Engineer: How does a nanobody hold on to a helical surface where acidic glutamates are interspersed with greasy leucines? That is the problem posed by this site on PhnG, a phosphonate C-P lyase system protein from Eubacteriales.

The target sequence is: MERKKYSKILAAASCSQVKELAELVTASHNVKSLRPPQKTLTMIQMKDPIASTRFYLGEALCSECMVEMDGVRGFSVMMGDDFEKVTAAAVIDAAFRGNIPLAKELEVQICKLEVEQKNARAGFNGEVLKSRVNFNTMGGS

The starting nanobody is: DVQLQASGGGSVQAGGSLRLSCVASQNIFSRYVAGWYRQVPGSQRERVALIRKRITTYAGSVEGRFTISRDNAKNSIYLQMNNLKPEDSAVYYCRANRYGDYWGQGTQVTVSS

Computed backbone of the complex, before any changes:
Amino acid sequence: MERKKYSKILAAASCSQVKELAELVTASHNVKSLRPPQKTLTMIQMKDPIASTRFYLGEALCSECMVEMDGVRGFSVMMGDDFEKVTAAAVIDAAFRGNIPLAKELEVQICKLEVEQKNARAGFNGEVLKSRVNFNTMGGS
Amino acid sequence: DVQLQASGGGSVQAGGSLRLSCVASQNIFSRYVAGWYRQVPGSQRERVALIRKRITTYAGSVEGRFTISRDNAKNSIYLQMNNLKPEDSAVYYCRANRYGDYWGQGTQVTVSS
Repeated sequence: MERKKYSKILAAASCSQVKELAELVTASHNVKSLRPPQKTLTMIQMKDPIASTRFYLGEALCSECMVEMDGVRGFSVMMGDDFEKVTAAAVIDAAFRGNIPLAKELEVQICKLEVEQKNARAGFNGEVLKSRVNFNTMGGS
Repeated sequence: DVQLQASGGGSVQAGGSLRLSCVASQNIFSRYVAGWYRQVPGSQRERVALIRKRITTYAGSVEGRFTISRDNAKNSIYLQMNNLKPEDSAVYYCRANRYGDYWGQGTQVTVSS
């Protein structure tokens, strides 16, 4: 699984979901903190669709963490300040970067998270549409 | 202070089924990463299956054939092993790990061709 893909899925997951996956890794591997979770400012870039160049629109508050597992570094950066979540994501990144035996099973679990996220979005959109439909009837009651 | 007791091993012909059980002396499986490992003499222990809350994972060699489960009321985890193969023969150990690291004593599984 590509780093961009699992990073996106983990960012959209709850802190508890990411931590539970990371706990599967730490149950079998020792993990050291190289850079504890901390706040950072990340430049927001946009690609110019015409000139194929990048430019910056501003800065975003992010949290980042770096860990080491069996000589392999894991890194994560996420919007916001959820230090536990970004640490857990760094552990999962180290697992994929190190291609540990658990990595294929982590991929399966992350794909299940993606499905849950898509289903939750579909359900939320359904509830929003029902609310819109009922808007005109609320005054009649 | 936490003890794990594994049971349910035995001898079975290839294609058969067994169910392993592991009972904890305290209610730890809801708070720990629980799992099953197996070891053939002369080899390192290998991970077979893990469970954490609702997440279950399996080694590729047992995927689709083995199922791990947990019963918190009985302080127990289980491993349902179906379509057993001779290469599944090993001593099977249960484990709980997070704040501490606890291992069961093991239970022998022997699959004959």

Analyst: Every structure and binding effect here comes from a model, and none is an experimental finding. Residues are numbered sequentially along each chain, without an antibody numbering scheme.

Engineer: The binder's I55, in CDR2, rests against the target's E20, L21 and Q109. Is binding lower or higher after I55→Y?

Analyst: Higher, by prediction, so this becomes the best design so far. Tyrosine keeps those contacts, reaches the target's Q17 and L24, and hydrogen-bonds to the Q17 backbone. The neighboring binder residue R54 also meets Q17. The larger ring probably covers more of the helical surface while placing a polar tip at its edge.

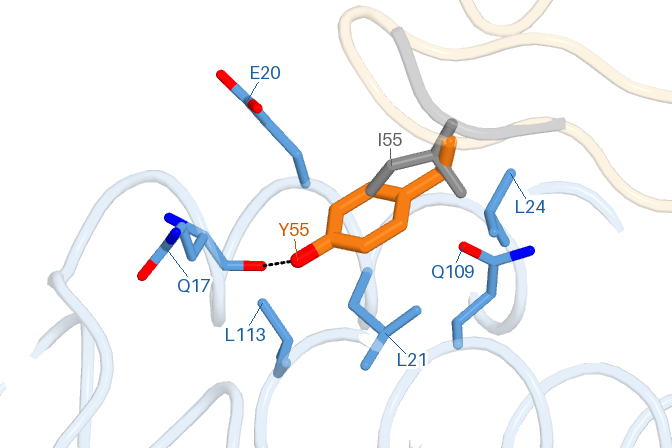
I55→Y near target Q17, E20, L21, L24 and Q109, with the old side chain gray, the new one orange and target residues blue. These views use one predicted model apiece and draw its polar contacts as dashes; some don't hold up in repeat predictions, and the text doesn't count them.

Engineer: The binder's Y99, in CDR3, has no lasting contact with the target. Suppose someone swapped in Y99→H. Would that be an upgrade?

Analyst: Yes, a predicted upgrade, and H99 is carried forward with Y55. Histidine makes no lasting contact either, and the binder's R98 loses its salt bridge to target E23. The contacts don't explain the gain.

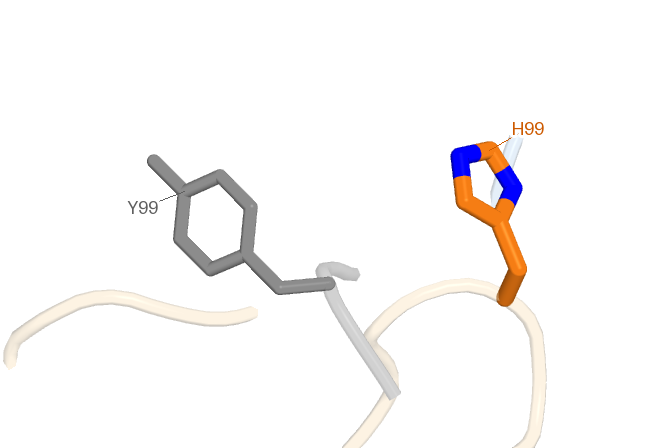
Y99→H, with the old binder overlaid on the new pose and no target residue near enough to draw.

Engineer: The binder's K53, in CDR2, lies against target E20. Would K53→D tighten or loosen the grip?

Analyst: Loosen it greatly, the model says, so K53 stays. The variant has no reliable placement on the target. A short, negative side chain replaces a long, positive one beside a glutamate, which makes repulsion a likely cause.

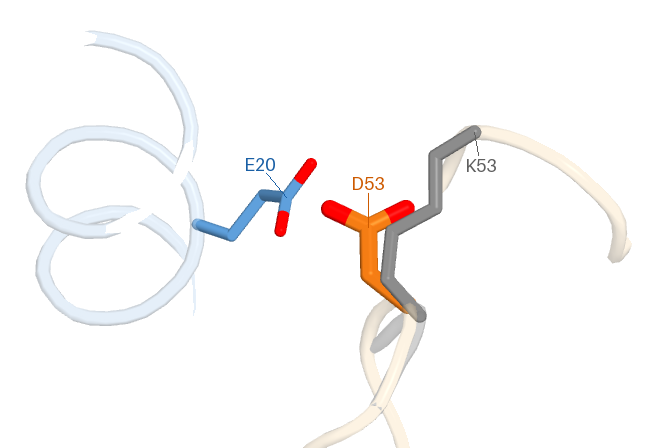
K53→D beside target E20, with the variant overlaid on the earlier design's pose.

Engineer: Next door, the binder's R52 touches target E20 and L24 and forms a salt bridge with E23. Does R52→K reduce binding?

Analyst: No, predicted binding holds about level, and the best design so far keeps arginine. Lysine preserves the salt bridge and the packing, although the binder's Y55 loses its hydrogen bond to Q17. Either long, positive side chain seems able to do this job.

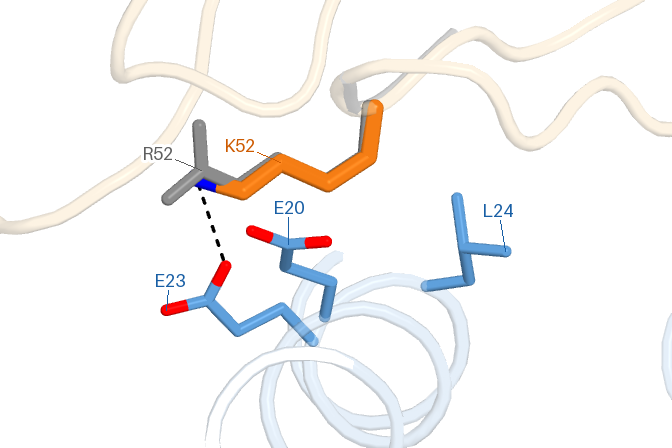
R52→K among target E20, E23 and L24.

Engineer: The binder's Y55 sits on target Q17, E20, L21 and Q109 and hydrogen-bonds to the Q17 backbone. Is Y55→T harmful or helpful?

Analyst: Very harmful, apparently: the prediction is far worse, with no dependable pose. Threonine also has a hydroxyl, but it is probably too short to reach Q17 or cover the surface under the ring.

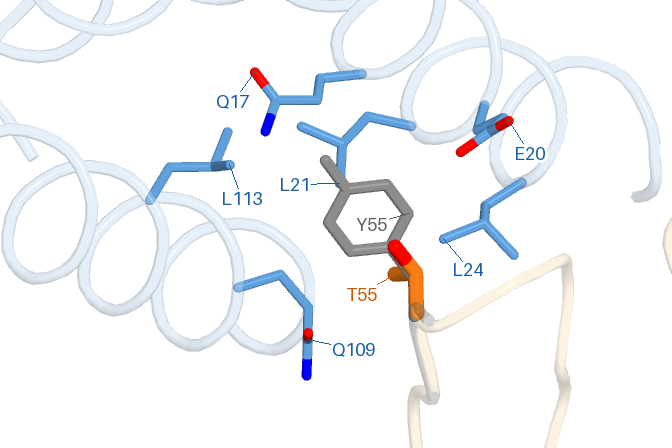
Y55→T near target Q17, E20, L21 and Q109, with the variant overlaid on the earlier design's pose.

Engineer: With H99 now in place, is binding lower or higher after Y55→I, which replaces that ring on Q17 with the starting residue?

Analyst: Much lower in the model, so tyrosine stays. Isoleucine still touches target E20, L21 and Q109, but no longer Q17. A new backbone hydrogen bond from the binder's A59 to target E105 doesn't make up for it. Hydrophobic character alone seems insufficient without the ring's reach.

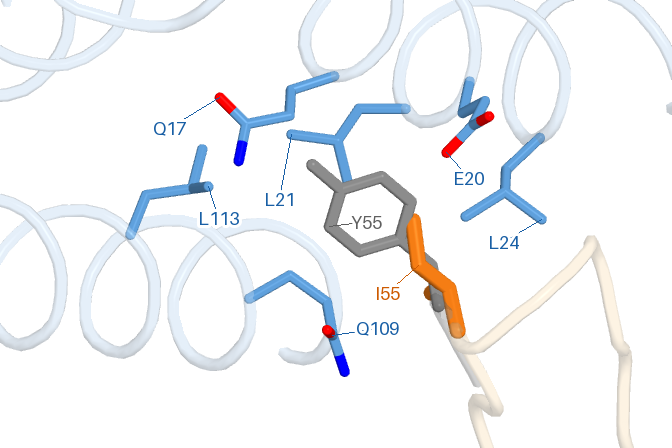
Y55→I among target Q17, E20, L21 and Q109.

Engineer: The binder's Y58, in CDR2, hydrogen-bonds to target E105 through its backbone. Would swapping in Y58→E be an upgrade?

Analyst: No, a large predicted downgrade, and it is dropped. E58 only grazes E105, and Y55 loses its bond to Q17, while the binder's R52 gains packing against E23. A backbone contact can still depend on the side chain: the new acid may be repelled by E105, or losing the ring may unsettle the loop.

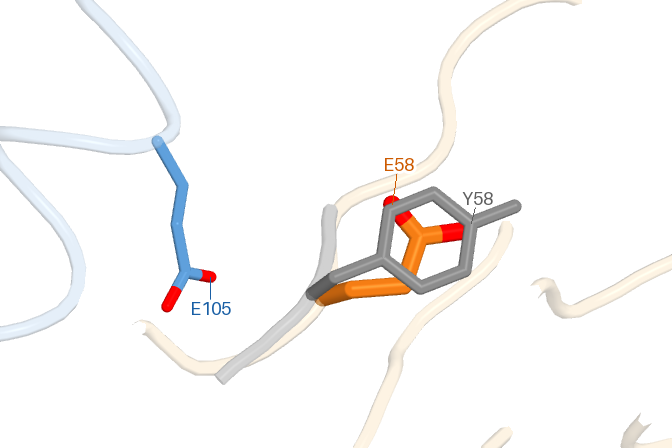
Y58→E beside target E105.

Engineer: Back at the binder's R52, with its bridge to target E23 and its packing against E20 and L24, would R52→I tighten or loosen the grip?

Analyst: It is predicted to loosen it sharply, and no trustworthy pose emerges. Isoleucine is shorter, branched and unable to form a salt bridge. Since lysine is tolerated, length and positive charge are probably what this position needs.

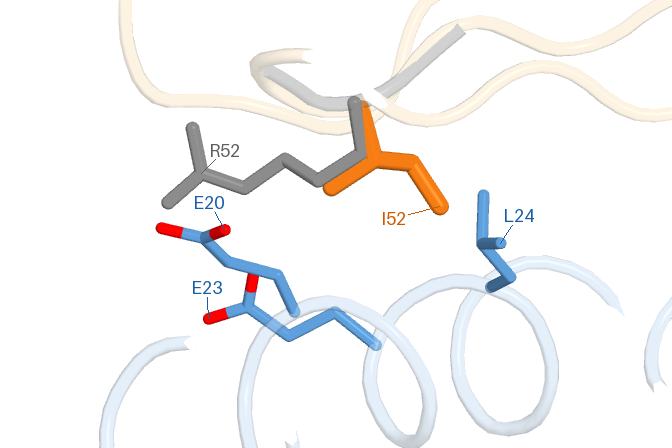
R52→I near target E20, E23 and L24, with the variant overlaid on the earlier design's pose.

Engineer: The binder's R54, also in CDR2, just brushes target Q17. Does R54→H reduce binding?

Analyst: Yes, it reduces predicted binding a great deal, so R54 remains. Histidine actually gains a hydrogen bond to target E20, so the direct contacts don't account for the drop. One possibility is that a mostly neutral ring gives up arginine's longer-range attraction to this acidic surface.

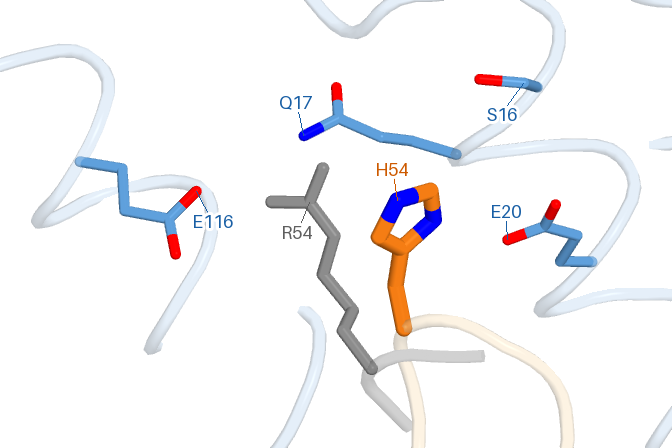
R54→H near target S16, Q17, E20 and E116.

Engineer: Is Y55→H harmful or helpful, putting a different ring where the binder's tyrosine meets target Q17, E20, L21 and Q109?

Analyst: Strongly harmful, according to the prediction, and the model cannot place the variant with confidence. Histidine is aromatic, but smaller and more polar. It probably matches neither tyrosine's reach nor its fit against L21.

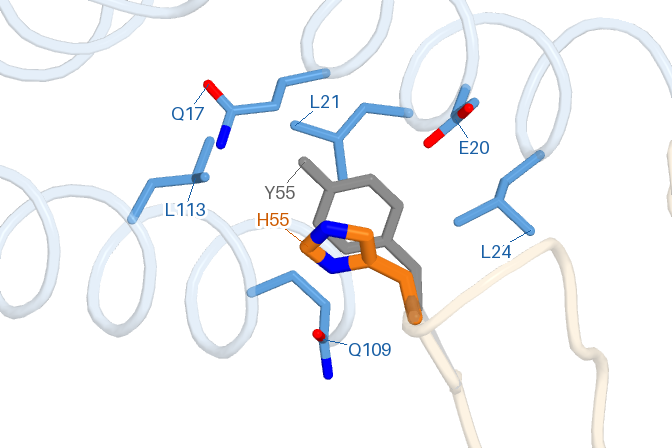
Y55→H near target Q17, E20, L21 and Q109, with the variant overlaid on the earlier design's pose.

Engineer: The binder's T57, in CDR2, nestles against target L102 and E105 and hydrogen-bonds to E105. Is binding lower or higher after T57→R?

Analyst: Far lower, as modelled, with no convincing pose, so threonine stays. Arginine beside a glutamate looks attractive on charge, but there may be no room for so long a side chain. The binder's framework R47 also pairs with E105 from the start, so another positive charge may add little.

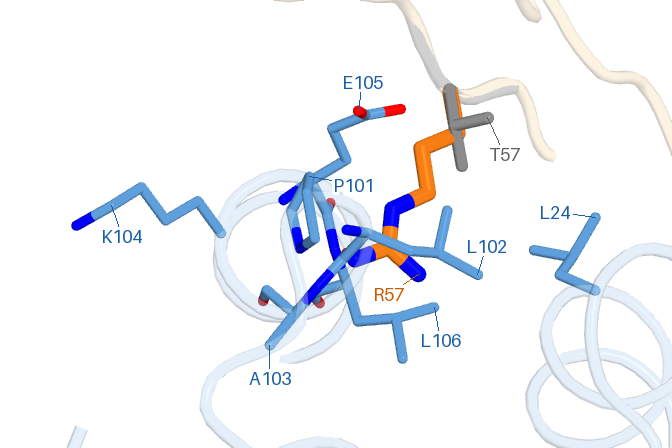
T57→R near target L24, L102 and E105, with the variant overlaid on the earlier design's pose.

Engineer: Suppose someone made Y58→F, where the binder's backbone bonds to target E105. Would that be an upgrade?

Analyst: No, the prediction is more of a wash, and Y58 is kept. Phenylalanine retains the backbone hydrogen bond, so the hydroxyl appears dispensable. Set beside the glutamate variant, this suggests that an uncharged ring suits the position.

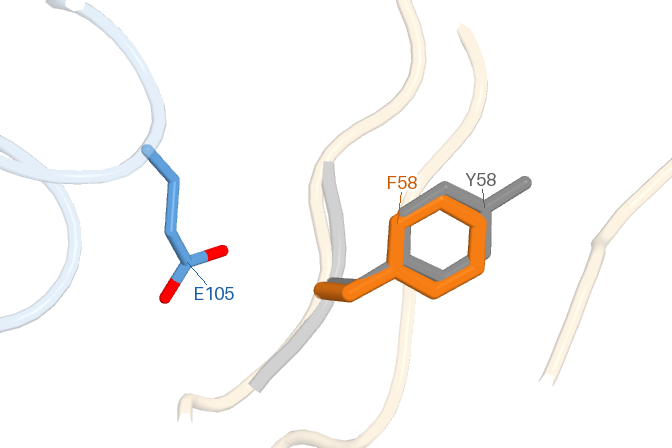
Y58→F beside target E105.

Engineer: The binder's Y55 has acidic E20 among its target partners, along with Q17, L21 and Q109. Would Y55→R tighten or loosen the grip?

Analyst: Loosen it badly, by prediction, leaving no well-defined pose. Arginine has length and a charge opposite to E20, but it is flexible and costly to bury. It is likely a poor substitute for a broad ring against L21.

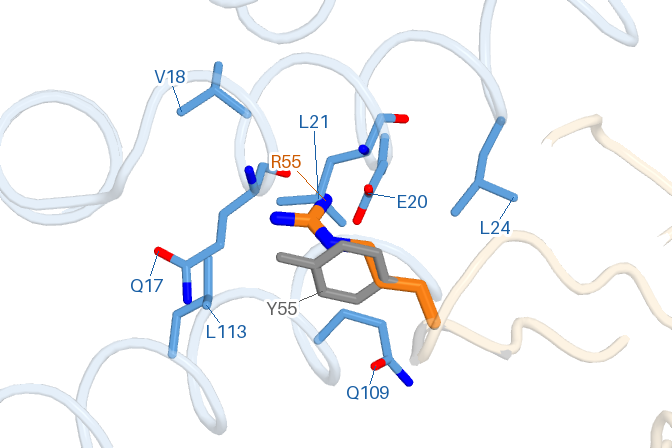
Y55→R near target Q17, E20, L21 and Q109, with the variant overlaid on the earlier design's pose.

Engineer: In CDR3, the binder's N97 leans on target A27. Does N97→G reduce binding?

Analyst: No, it increases predicted binding, and G97 joins Y55 and H99 in the best design so far. Glycine has no persistent target contact, and the binder's R95 loses its hydrogen bond to the A27 backbone. Glycine might relieve crowding or loop strain, but the contacts themselves offer no explanation.

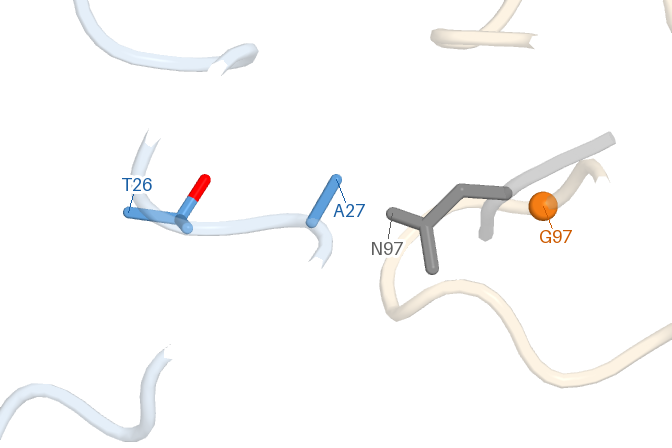
N97→G near target T26 and A27.

Engineer: The binder's V33, in CDR1, fits against target E23, L24 and A27. Is V33→I harmful or helpful?

Analyst: Harmful, apparently, by a wide predicted margin, so valine stays. The variant finds no reliable pose. Isoleucine adds just one carbon, which suggests that the fit against this helix is already snug.

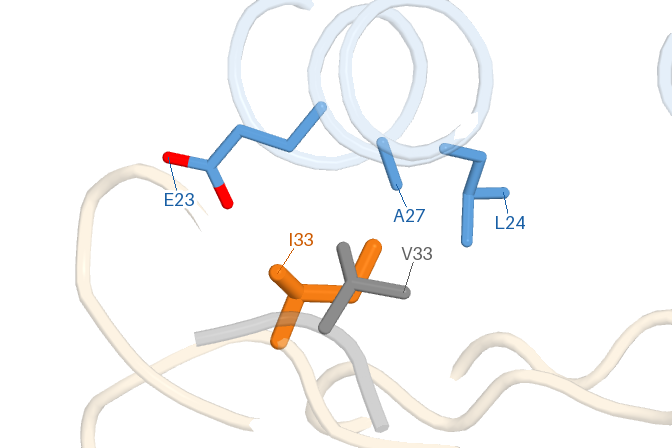
V33→I against target E23, L24 and A27.

Engineer: In the best design so far, the binder's T57 touches target E105 and hydrogen-bonds to it. Is binding lower or higher after T57→I?

Analyst: Neither; it is predicted to be essentially the same, and T57 is retained. Isoleucine gives up the hydrogen bond but packs against target L24, E105 and Q109, while the binder's R54 settles against Q17. Added packing may offset the lost bond. Given the arginine result, a compact, branched shape seems to matter more than polarity.

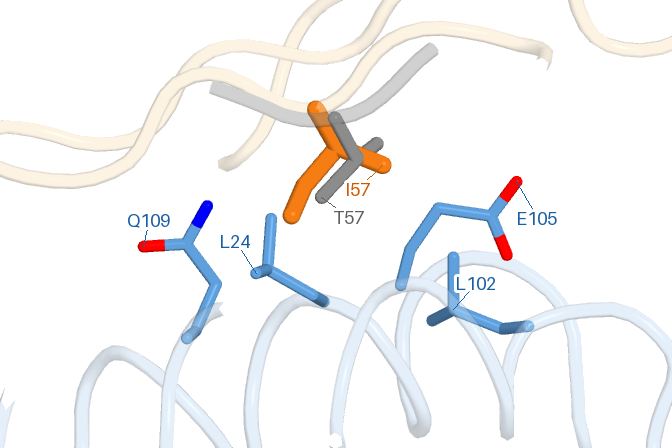
T57→I among target L24, L102, E105 and Q109.

Engineer: Would swapping in Y55→K be an upgrade, where the binder's ring covers target Q17, E20, L21 and Q109 and bonds to the Q17 backbone?

Analyst: No, a steep downgrade in the prediction, with no credible pose. Like arginine, lysine offers a flexible, charged chain where a broad, largely nonpolar face probably fits better.

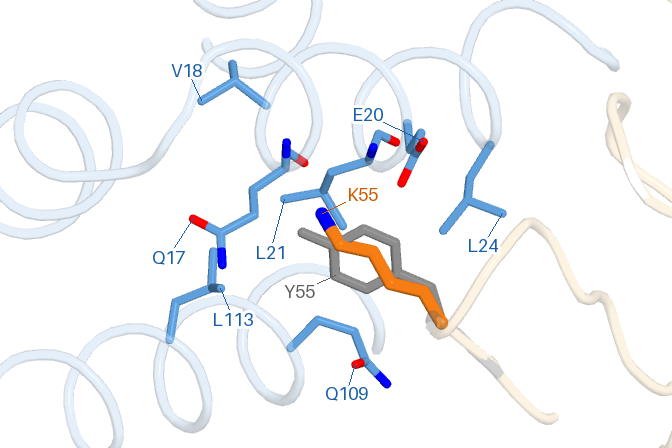
Y55→K near target Q17, E20, L21 and Q109, with the variant overlaid on the earlier design's pose.

Engineer: Which design comes out best overall?

Analyst: The one carrying I55→Y, Y99→H and N97→G. It is predicted to bind far better than the start, and its modelled interface is confident.

Its sequence is: DVQLQASGGGSVQAGGSLRLSCVASQNIFSRYVAGWYRQVPGSQRERVALIRKRYTTYAGSVEGRFTISRDNAKNSIYLQMNNLKPEDSAVYYCRAGRHGDYWGQGTQVTVSS

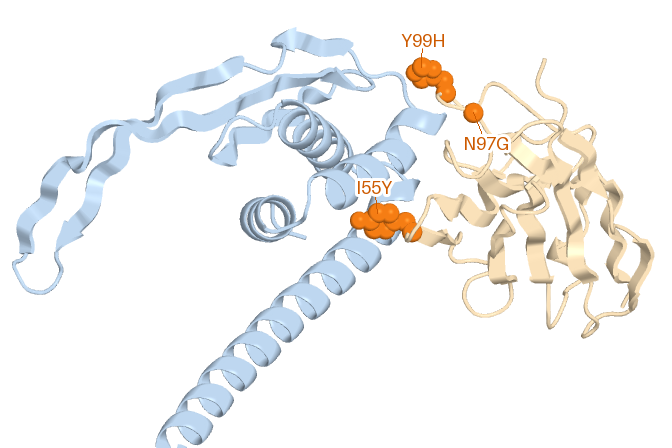
The whole final complex, with the target pale blue, the binder pale orange and the side chains that differ from the start as orange spheres.

Engineer: So what does this target want from a binder?

Analyst: The predictions favor an interface carried mainly by CDR2. Tyrosine at binder position 55 covers target Q17, E20, L21 and Q109, and beats every smaller or charged alternative tried. Positive side chains suit the glutamates around it: in the final model, binder R52 pairs with E23, K53 lies against E20, R54 pairs with E116, and framework R47 pairs with E105. Lysine serves about equally at 52.

Binder V33 and L50 pack against target L24, and the T56 backbone bonds to Q109. The predictions favor valine at 33, a compact branched residue at 57 and an uncharged ring at 58. In CDR3 they prefer G97 and H99, though neither holds a steady contact. They argue against acids at 53 or 58, removing the charge at 52 or 54, extra bulk at 33, and positive charge at 55 or 57, even with a glutamate close by.